Biochemist: The target is the response regulator protein vraR from Mobiluncus.

Target sequence: MRIGLVDDDGMVRRLLVDTLGREPDIDIVWDVDSGEAALEAFKSGPVEILLLDLQMPGMDGIETITEFQRRDEPPLIVVVSALTTLDKVRAAFRAGVVGFFMKEDDAGLIAQSLRRALRGELVFSPKCSQVVVARLTGLAADVAEGEEDVKSHGILSERELQVVRLVAEALENKQIASELDISVATVKKHVQSIMNKLGAKNRAGIVAEAFRAGLLQ

Starting nanobody, numbered sequentially along the chain: QVQLQESGGGLVQAGGSLRLSCTASGRTFRINAMGWFRQAPGKEREFVATVQWIGGITDYADSVKGRFTISRDNAKNTVYLQMNSLKPEDTAVYYCAAALIYLTTDPKDYNYWGQGTQVTVSS

Predicted structure:
Amino acid sequence: MRIGLVDDDGMVRRLLVDTLGREPDIDIVWDVDSGEAALEAFKSGPVEILLLDLQMPGMDGIETITEFQRRDEPPLIVVVSALTTLDKVRAAFRAGVVGFFMKEDDAGLIAQSLRRALRGELVFSPKCSQVVVARLTGLAADVAEGEEDVKSHGILSERELQVVRLVAEALENKQIASELDISVATVKKHVQSIMNKLGAKNRAGIVAEAFRAGLLQ
Amino acid sequence: QVQLQESGGGLVQAGGSLRLSCTASGRTFRINAMGWFRQAPGKEREFVATVQWIGGITDYADSVKGRFTISRDNAKNTVYLQMNSLKPEDTAVYYCAAALIYLTTDPKDYNYWGQGTQVTVSS
């Protein structure tokens, strides 16, 4: 797989080049220290995956992601970050990144996750998964509280997310109803709504799509 | 690499209804929004409607609010545009589009486009 790296920290960039470059199927095509340099390098050296730090001087990471997404054949974009705010995590997802890792994550974990991303999986480090779930839940709550009524096709509601978590624990509808103190009919309604919202065809599909969307750990 | 296939265009009388559909194939896991744009002869391509792929948040051009409804079937990778109370000024080629960016009305943010389907509203 062909990879481009963007990070203004020369030590981090060198470490990632050395460690990922040992993988037999990884070719680090270029590594640069700014968003502007990455956009230029991509013109003559297209890559399948862009590994990008959000916090850079000059053109910021979100702007860089957005500019890449406007190319004819944009790379898969995966963030590798030291520390970030909840707003930056949300902005990165809204800009269409397919993965999130912390700079202290193991390079072997990153490499395996990049292989999964090429196969169509959204990929997150264990440390980022809880932040991602909290953000997606908060985003859905913000939408639901701000306005809306019924027609909201936003992210799953708090109750729907509770149902998804219990489905992932292999509870049957009667057990879910008992756990949440609601009727079995209400659970069935939630399960159908969740399948529609996630594009799942069955209960196993709910779990798979919820993990793909970063709603479960 | 995402491919989009529209269907459902045609000729309809003013006040009538039509439903467009668009199916996405390929690397569809990347899609964050799908929408519809239209282009009348001699005019620029204009935004019609968009839907966020996960979560289902929608947005509409003012000229179609209350008449058009966008919806999605994520299991089929398909988006629909229900067009009601059609007017002659709705006559255009309608393009399905998919974006990697969350909920946008700017055509520059849409990476993948269908071939277009003609909608003609006669008076």

Structural biologist: The structures and outcomes here are all computed predictions, with no measurement behind them.

Biochemist: What does F29N do in the binder's CDR1?

Structural biologist: It is expected to reduce affinity. F29 rests against target L76 and G120, and with asparagine there the binder cannot be placed reliably. A small polar amide is probably a poor substitute for the ring on this nonpolar patch.

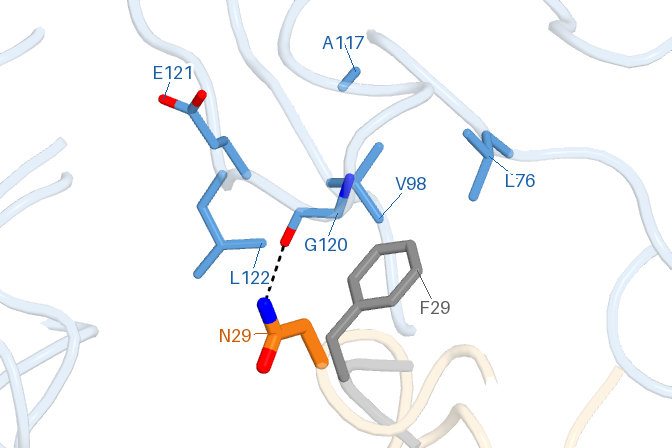
F29N near target L76, V98 and G120, with the old side chain gray, the new one orange and target residues blue. Here and below, any dashes link polar atoms that lie close in one sampled model; some don't hold up in repeat predictions, and the text doesn't count them.

Biochemist: What about R27G/R30Y/L100Y, across CDR1 and CDR3?

Structural biologist: Expected affinity falls sharply. Binder R27 only grazes the target, but R30 hydrogen-bonds to the backbone of target P74 and P75 and leans on L76, while binder L100 lies against target Q69 and P74. The mutant has no dependable pose. Losing the R30 bonds may matter, though the changes cannot be separated.

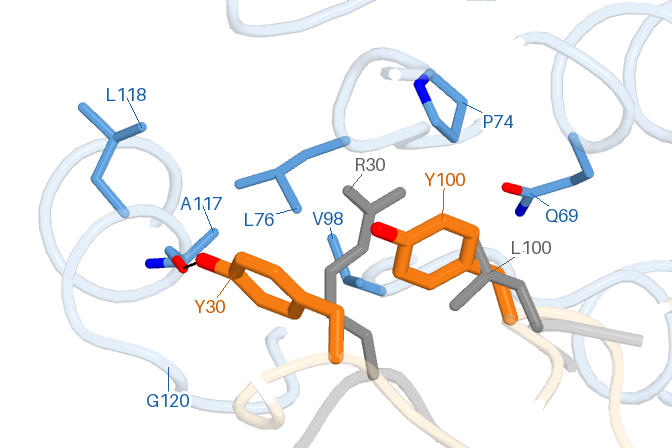
R30Y/L100Y with target Q69, P74 and L76.

Biochemist: And I101A, in CDR3?

Structural biologist: That is expected to reduce affinity greatly. I101 fits against target Q69 and A95. Alanine is presumably too short to fill that space, and the binder's placement becomes uncertain.

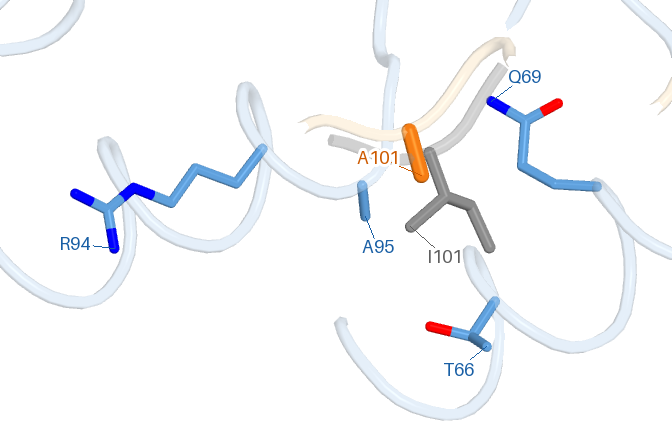
I101A beside target Q69, R94 and A95.

Biochemist: How does F29A/L100Y/D106E fare?

Structural biologist: Predicted affinity is reduced, and no clear pose emerges. The mutant removes the F29 ring from target L76 and G120 and replaces L100 with a larger, more polar residue. Binder D106, in CDR3, has no steady contact in this baseline, so the other two changes are likelier causes.

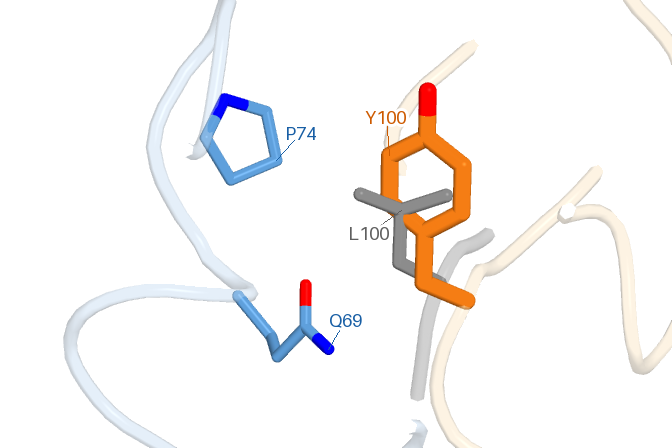
L100Y beside target Q69 and P74.

Biochemist: What happens with G55A/N111D/Y112T?

Structural biologist: A large reduction in affinity is expected, with the pose unresolved. G55 in CDR2 makes no consistent contact. In CDR3, N111 hydrogen-bonds to the backbone of target Q69 and R71, and Y112 brushes target P74. Aspartate cannot donate hydrogen bonds as asparagine does, which may contribute.

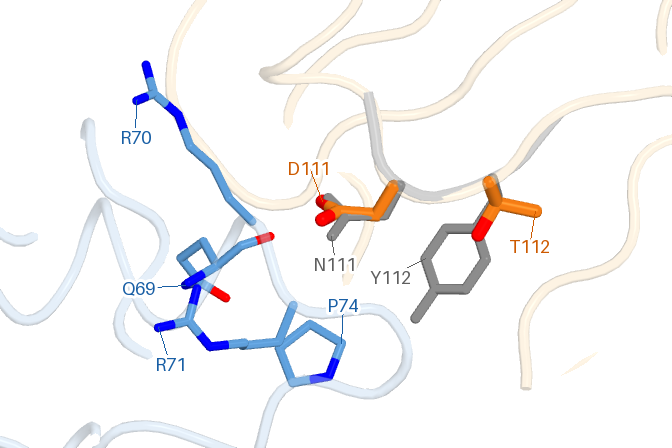
N111D/Y112T laid onto the baseline pose, near target Q69, R71 and P74.

Biochemist: What about R30F alone?

Structural biologist: It is expected to reduce affinity strongly, so the starting design remains the baseline. Phenylalanine might still cover target L76, but its ring cannot hydrogen-bond to the backbone of P74 and P75. No convincing pose remains, suggesting that bulk alone is insufficient here.

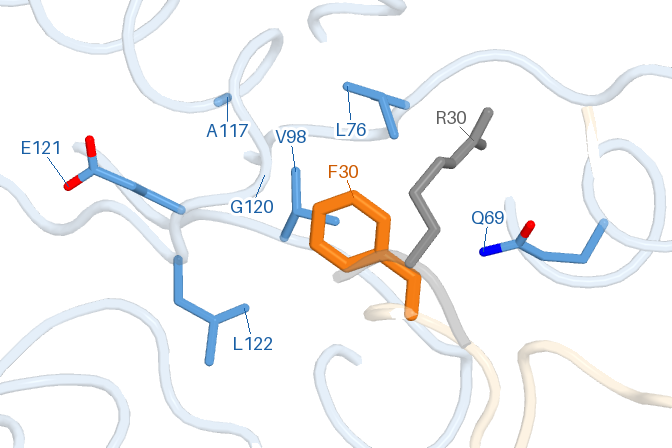
R30F with target Q69, L76 and V98.

Biochemist: And I54L, in CDR2?

Structural biologist: This change is expected to enhance affinity, and the mutant becomes the baseline. It moves a branch within an equally sized hydrophobic side chain. Neither residue touches the target consistently in this comparison, so the contacts do not explain the gain.

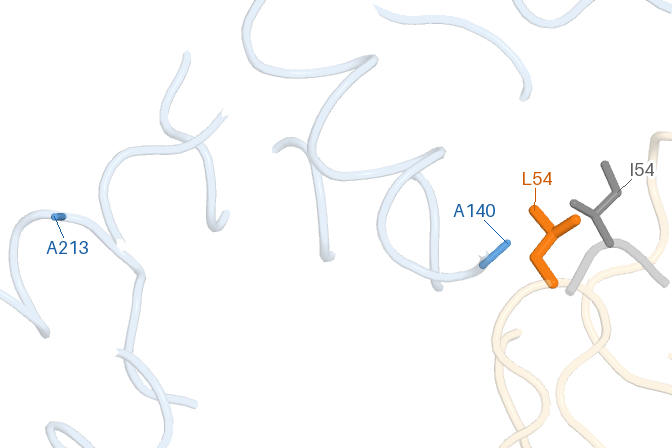
I54L with target A140 and A213.

Biochemist: What does N32Q do in CDR1?

Structural biologist: Expected affinity stays about the same, so the change is not kept. N32 hydrogen-bonds to the backbone of target F93. The longer glutamine also reaches the target's R94 backbone and lies against R212, while binder R27 gains a bond to the backbone of target L118. These extra contacts bring no evident benefit.

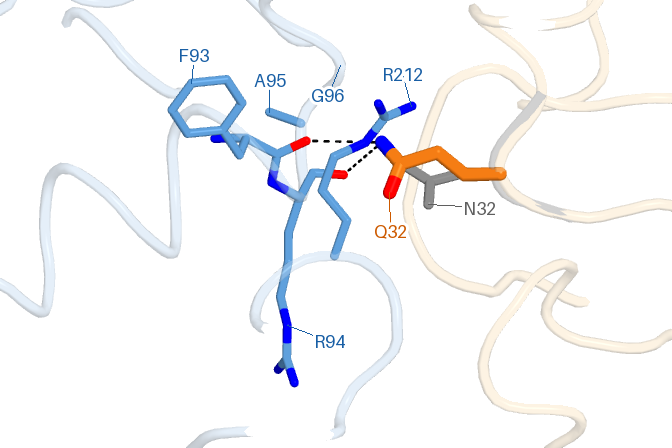
N32Q near target F93, R94 and R212, with the old binder laid onto the new pose.

Biochemist: How about I57D, in CDR2?

Structural biologist: Enhanced affinity is expected, and I57D joins I54L in the baseline. Isoleucine has no regular partner, whereas aspartate hydrogen-bonds to target H153. Elsewhere, binder D106 gains a salt bridge with target R70 and binder N32 meets target R212, though binder F29 loses contact with target V98. The benefit may therefore be partly indirect.

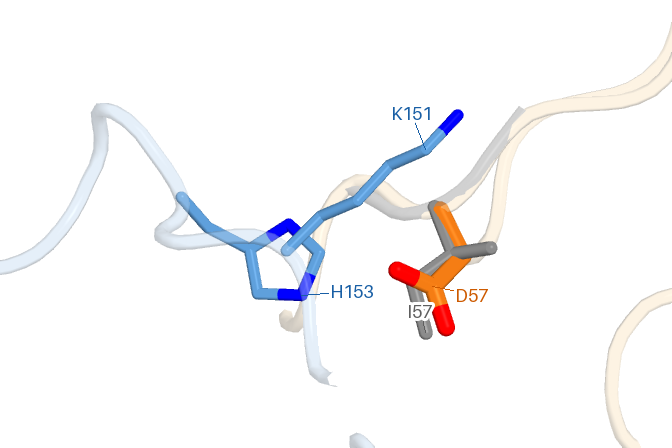
I57D near target K151 and H153, with the old binder laid onto the new pose.

Biochemist: What comes of N32Q/L100F/K108R?

Structural biologist: Together they are expected to enhance affinity, and all three enter the baseline. Q32 keeps the contact with target R212, adds packing against R94 and bonds to the backbone of F93 and R94. F100 covers target Q69 and P74, as leucine does. In CDR3, K108 only skims target R70, while R108 lies against it despite their like charges.

Binder F29 also regains target V98, and binder R30 bonds to target Q69. Binder Q52, N74 and N111 lose contacts with target A213, I155 and R71, respectively. No single change can take the credit, and N32Q alone is neutral on an earlier baseline.

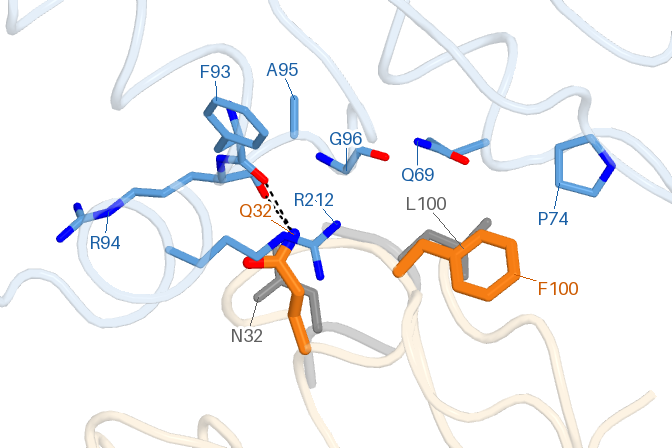
N32Q/L100F with target Q69, P74, F93, R94 and R212.

Biochemist: What does F29N do on this baseline?

Structural biologist: Here it is expected to reduce affinity greatly. F29 now nestles against target V98, G120, E121 and L122, and its backbone bonds to R212. Asparagine merely grazes G120 and R212, which supports the need for a large nonpolar side chain.

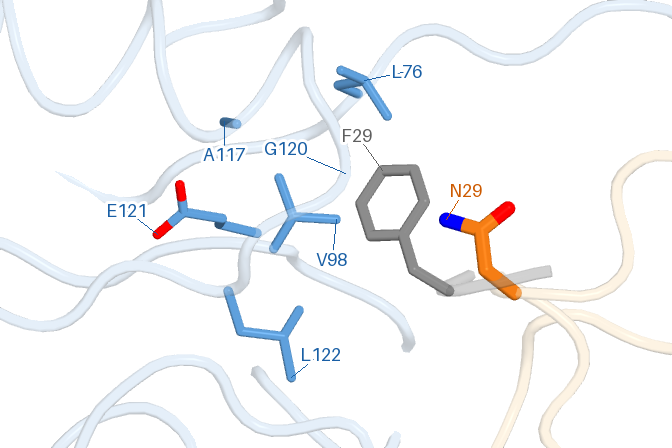
F29N with target V98, G120, E121 and L122.

Biochemist: And R30G?

Structural biologist: Predicted affinity drops steeply, and the binder has no well-defined position. Glycine removes the whole side chain that bonds to target Q69, P74 and P75 and touches L76. Taken with R30F, this suggests that both arginine's reach and its hydrogen-bond donors matter.

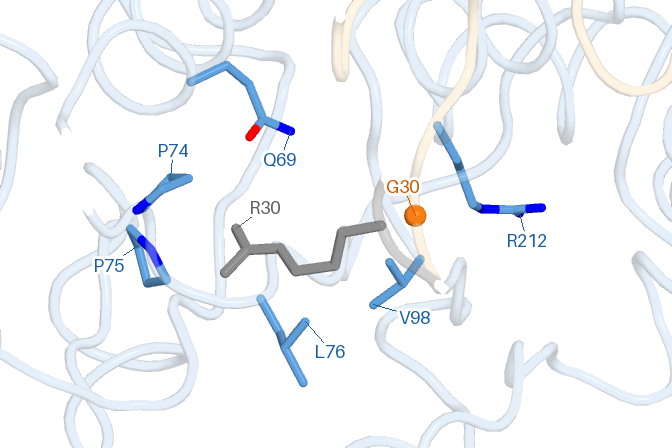
R30G with target Q69, P74, P75 and L76.

Biochemist: How does F29E/I101N/D106Q fare?

Structural biologist: It is expected to reduce affinity severely, leaving no trustworthy pose. Polar groups replace the hydrophobic F29, by target V98 and L122, and I101, by target Q69 and A95. Glutamine also cannot keep D106's salt bridge with target R70. Any of these could contribute.

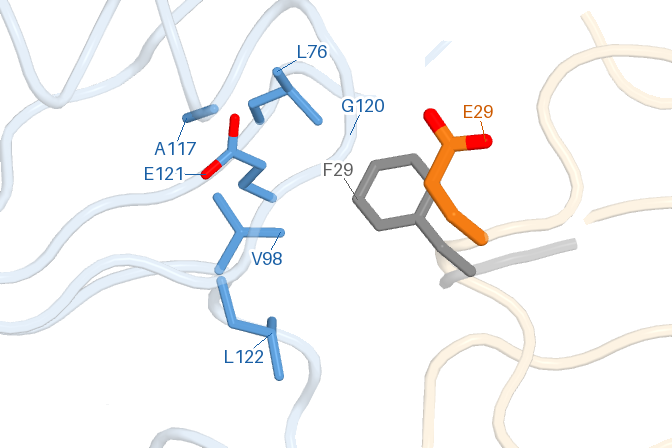
F29E with target V98, G120, E121 and L122.

Biochemist: What about G56P/D109L/N111E?

Structural biologist: Much lower affinity is expected, and the arrangement of the complex is uncertain. In CDR3, leucine cannot form D109's salt bridge with target R70, and glutamate lacks the donor that N111 can offer the backbone of target Q69. G56 has no stable contact, though proline could distort CDR2. Their separate effects are unknown.

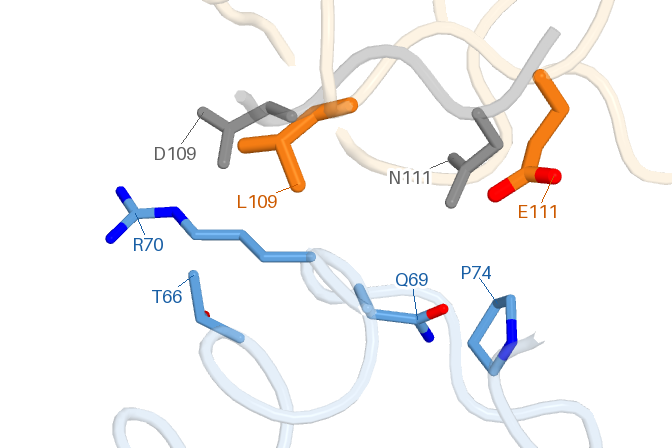
D109L/N111E near target Q69, R70 and P74.

Biochemist: And Q32D?

Structural biologist: That is expected to reduce affinity substantially. Glutamine bonds to the backbone of target F93 and R94, but aspartate only brushes F93 and R135. The pose shifts, and binder F29 leaves target V98. Since asparagine and glutamine are both tolerated, a neutral amide that donates hydrogen bonds seems to be what counts.

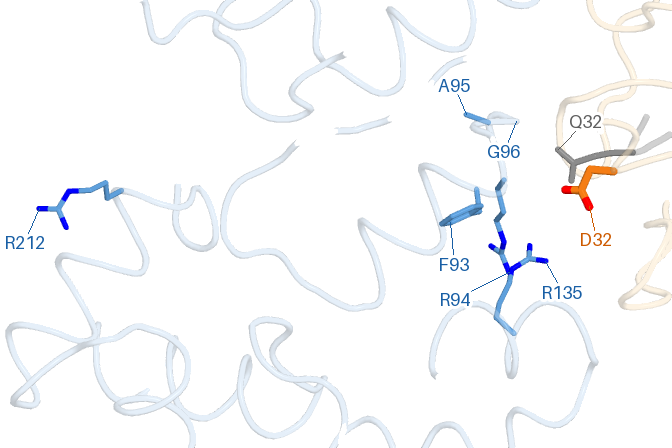
Q32D with target F93, R94, R135 and R212.

Biochemist: What does L54K do?

Structural biologist: A reduction in affinity is expected. In this baseline, L54 sits against target L198, E209 and A213. Lysine instead forms a salt bridge with E209 and a hydrogen bond to the L198 backbone, which apparently do not repay the lost hydrophobic packing.

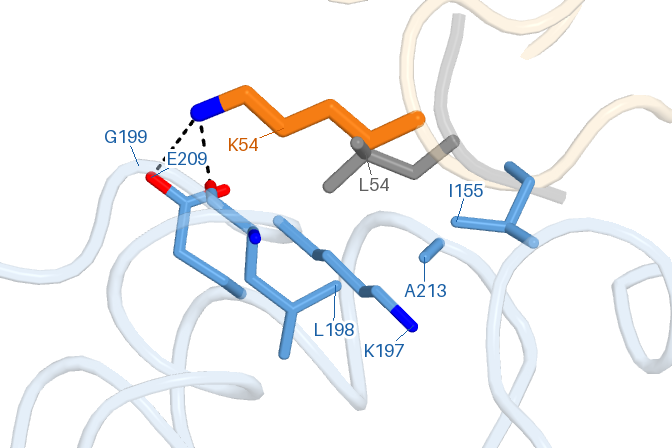
L54K with target L198, E209 and A213.

Biochemist: How about I31K, in CDR1?

Structural biologist: Expected affinity is greatly reduced. I31 makes only glancing contact with target R212 and lysine has no steady partner, so direct contacts explain little. Binder N111 regains its bond to target R71, but binder R27 loses target L118 and binder F29 loses target V98. Isoleucine may help hold CDR1 in shape.

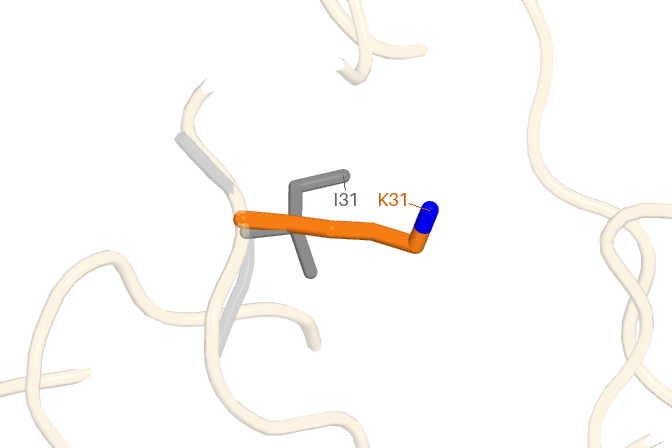
I31K, with no target residue close enough to be drawn.

Biochemist: What happens with L54Y/D57N/I101P?

Structural biologist: The mutant is expected to reduce affinity sharply, and its pose shifts. Binder residue 54 trades target L198, E209 and A213 for L136. Neither D57, in this baseline, nor N57 has a lasting contact. Proline loses I101's packing against target Q69 and A95, only skimming R94 and A95. It may also bend CDR3, but its effect is not isolated.

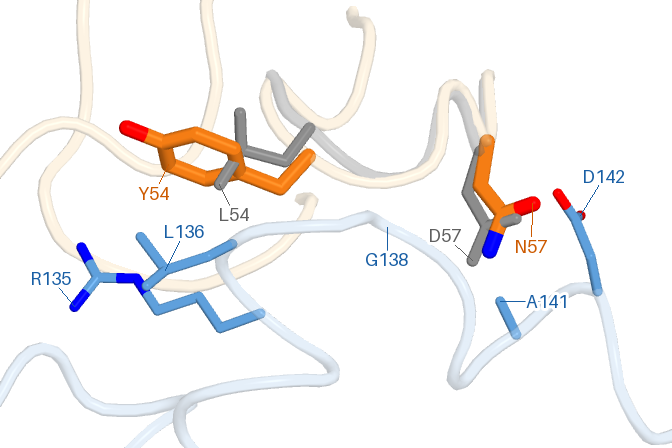
L54Y/D57N near target R135 and L136, with the old binder laid onto the new pose.

Biochemist: Which design is best overall?

Structural biologist: The one carrying N32Q/I54L/I57D/L100F/K108R. Its expected affinity is far higher than the starting design's, and its interface is predicted with moderate confidence.

Final sequence: QVQLQESGGGLVQAGGSLRLSCTASGRTFRIQAMGWFRQAPGKEREFVATVQWLGGDTDYADSVKGRFTISRDNAKNTVYLQMNSLKPEDTAVYYCAAAFIYLTTDPRDYNYWGQGTQVTVSS

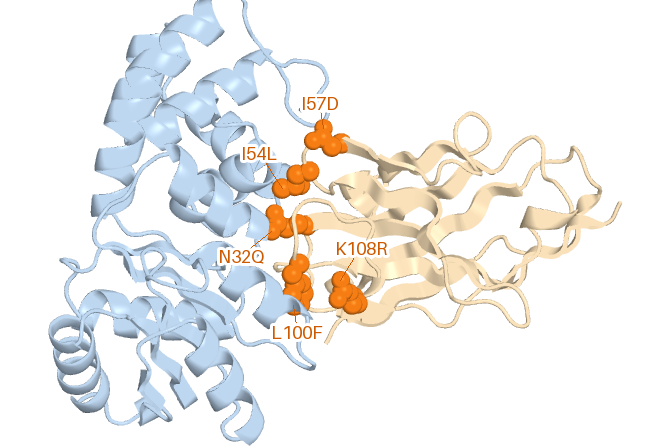
The whole final complex, with the target pale blue, the binder pale orange and side chains that differ from the start as orange spheres.

Biochemist: So what does this target want from a binder?

Structural biologist: In CDR1, the predictions favor a large hydrophobic ring at 29 against target V98 and G120 through L122, arginine at 30 for target Q69 and the P74 and P75 backbone, and a neutral amide at 32 for the backbone around target F93. In CDR2, they favor leucine at 54 against target L198, E209 and A213, and aspartate over isoleucine at 57, although its contact does not persist.

In CDR3, they favor leucine or phenylalanine at 100 and isoleucine at 101, around target Q69, P74 and A95. Binder D106 and D109 pair with target R70, and binder N111 bonds to the backbone of target Q69, but these positions are changed only in combinations. Binder Y102 makes a backbone bond with target R94 and is never varied.

The predictions argue against small or polar residues at 29, trimming 101 to alanine, removing the hydrogen-bond donors at 30 or 32, and placing lysine at 31 or 54, even where it gains a salt bridge.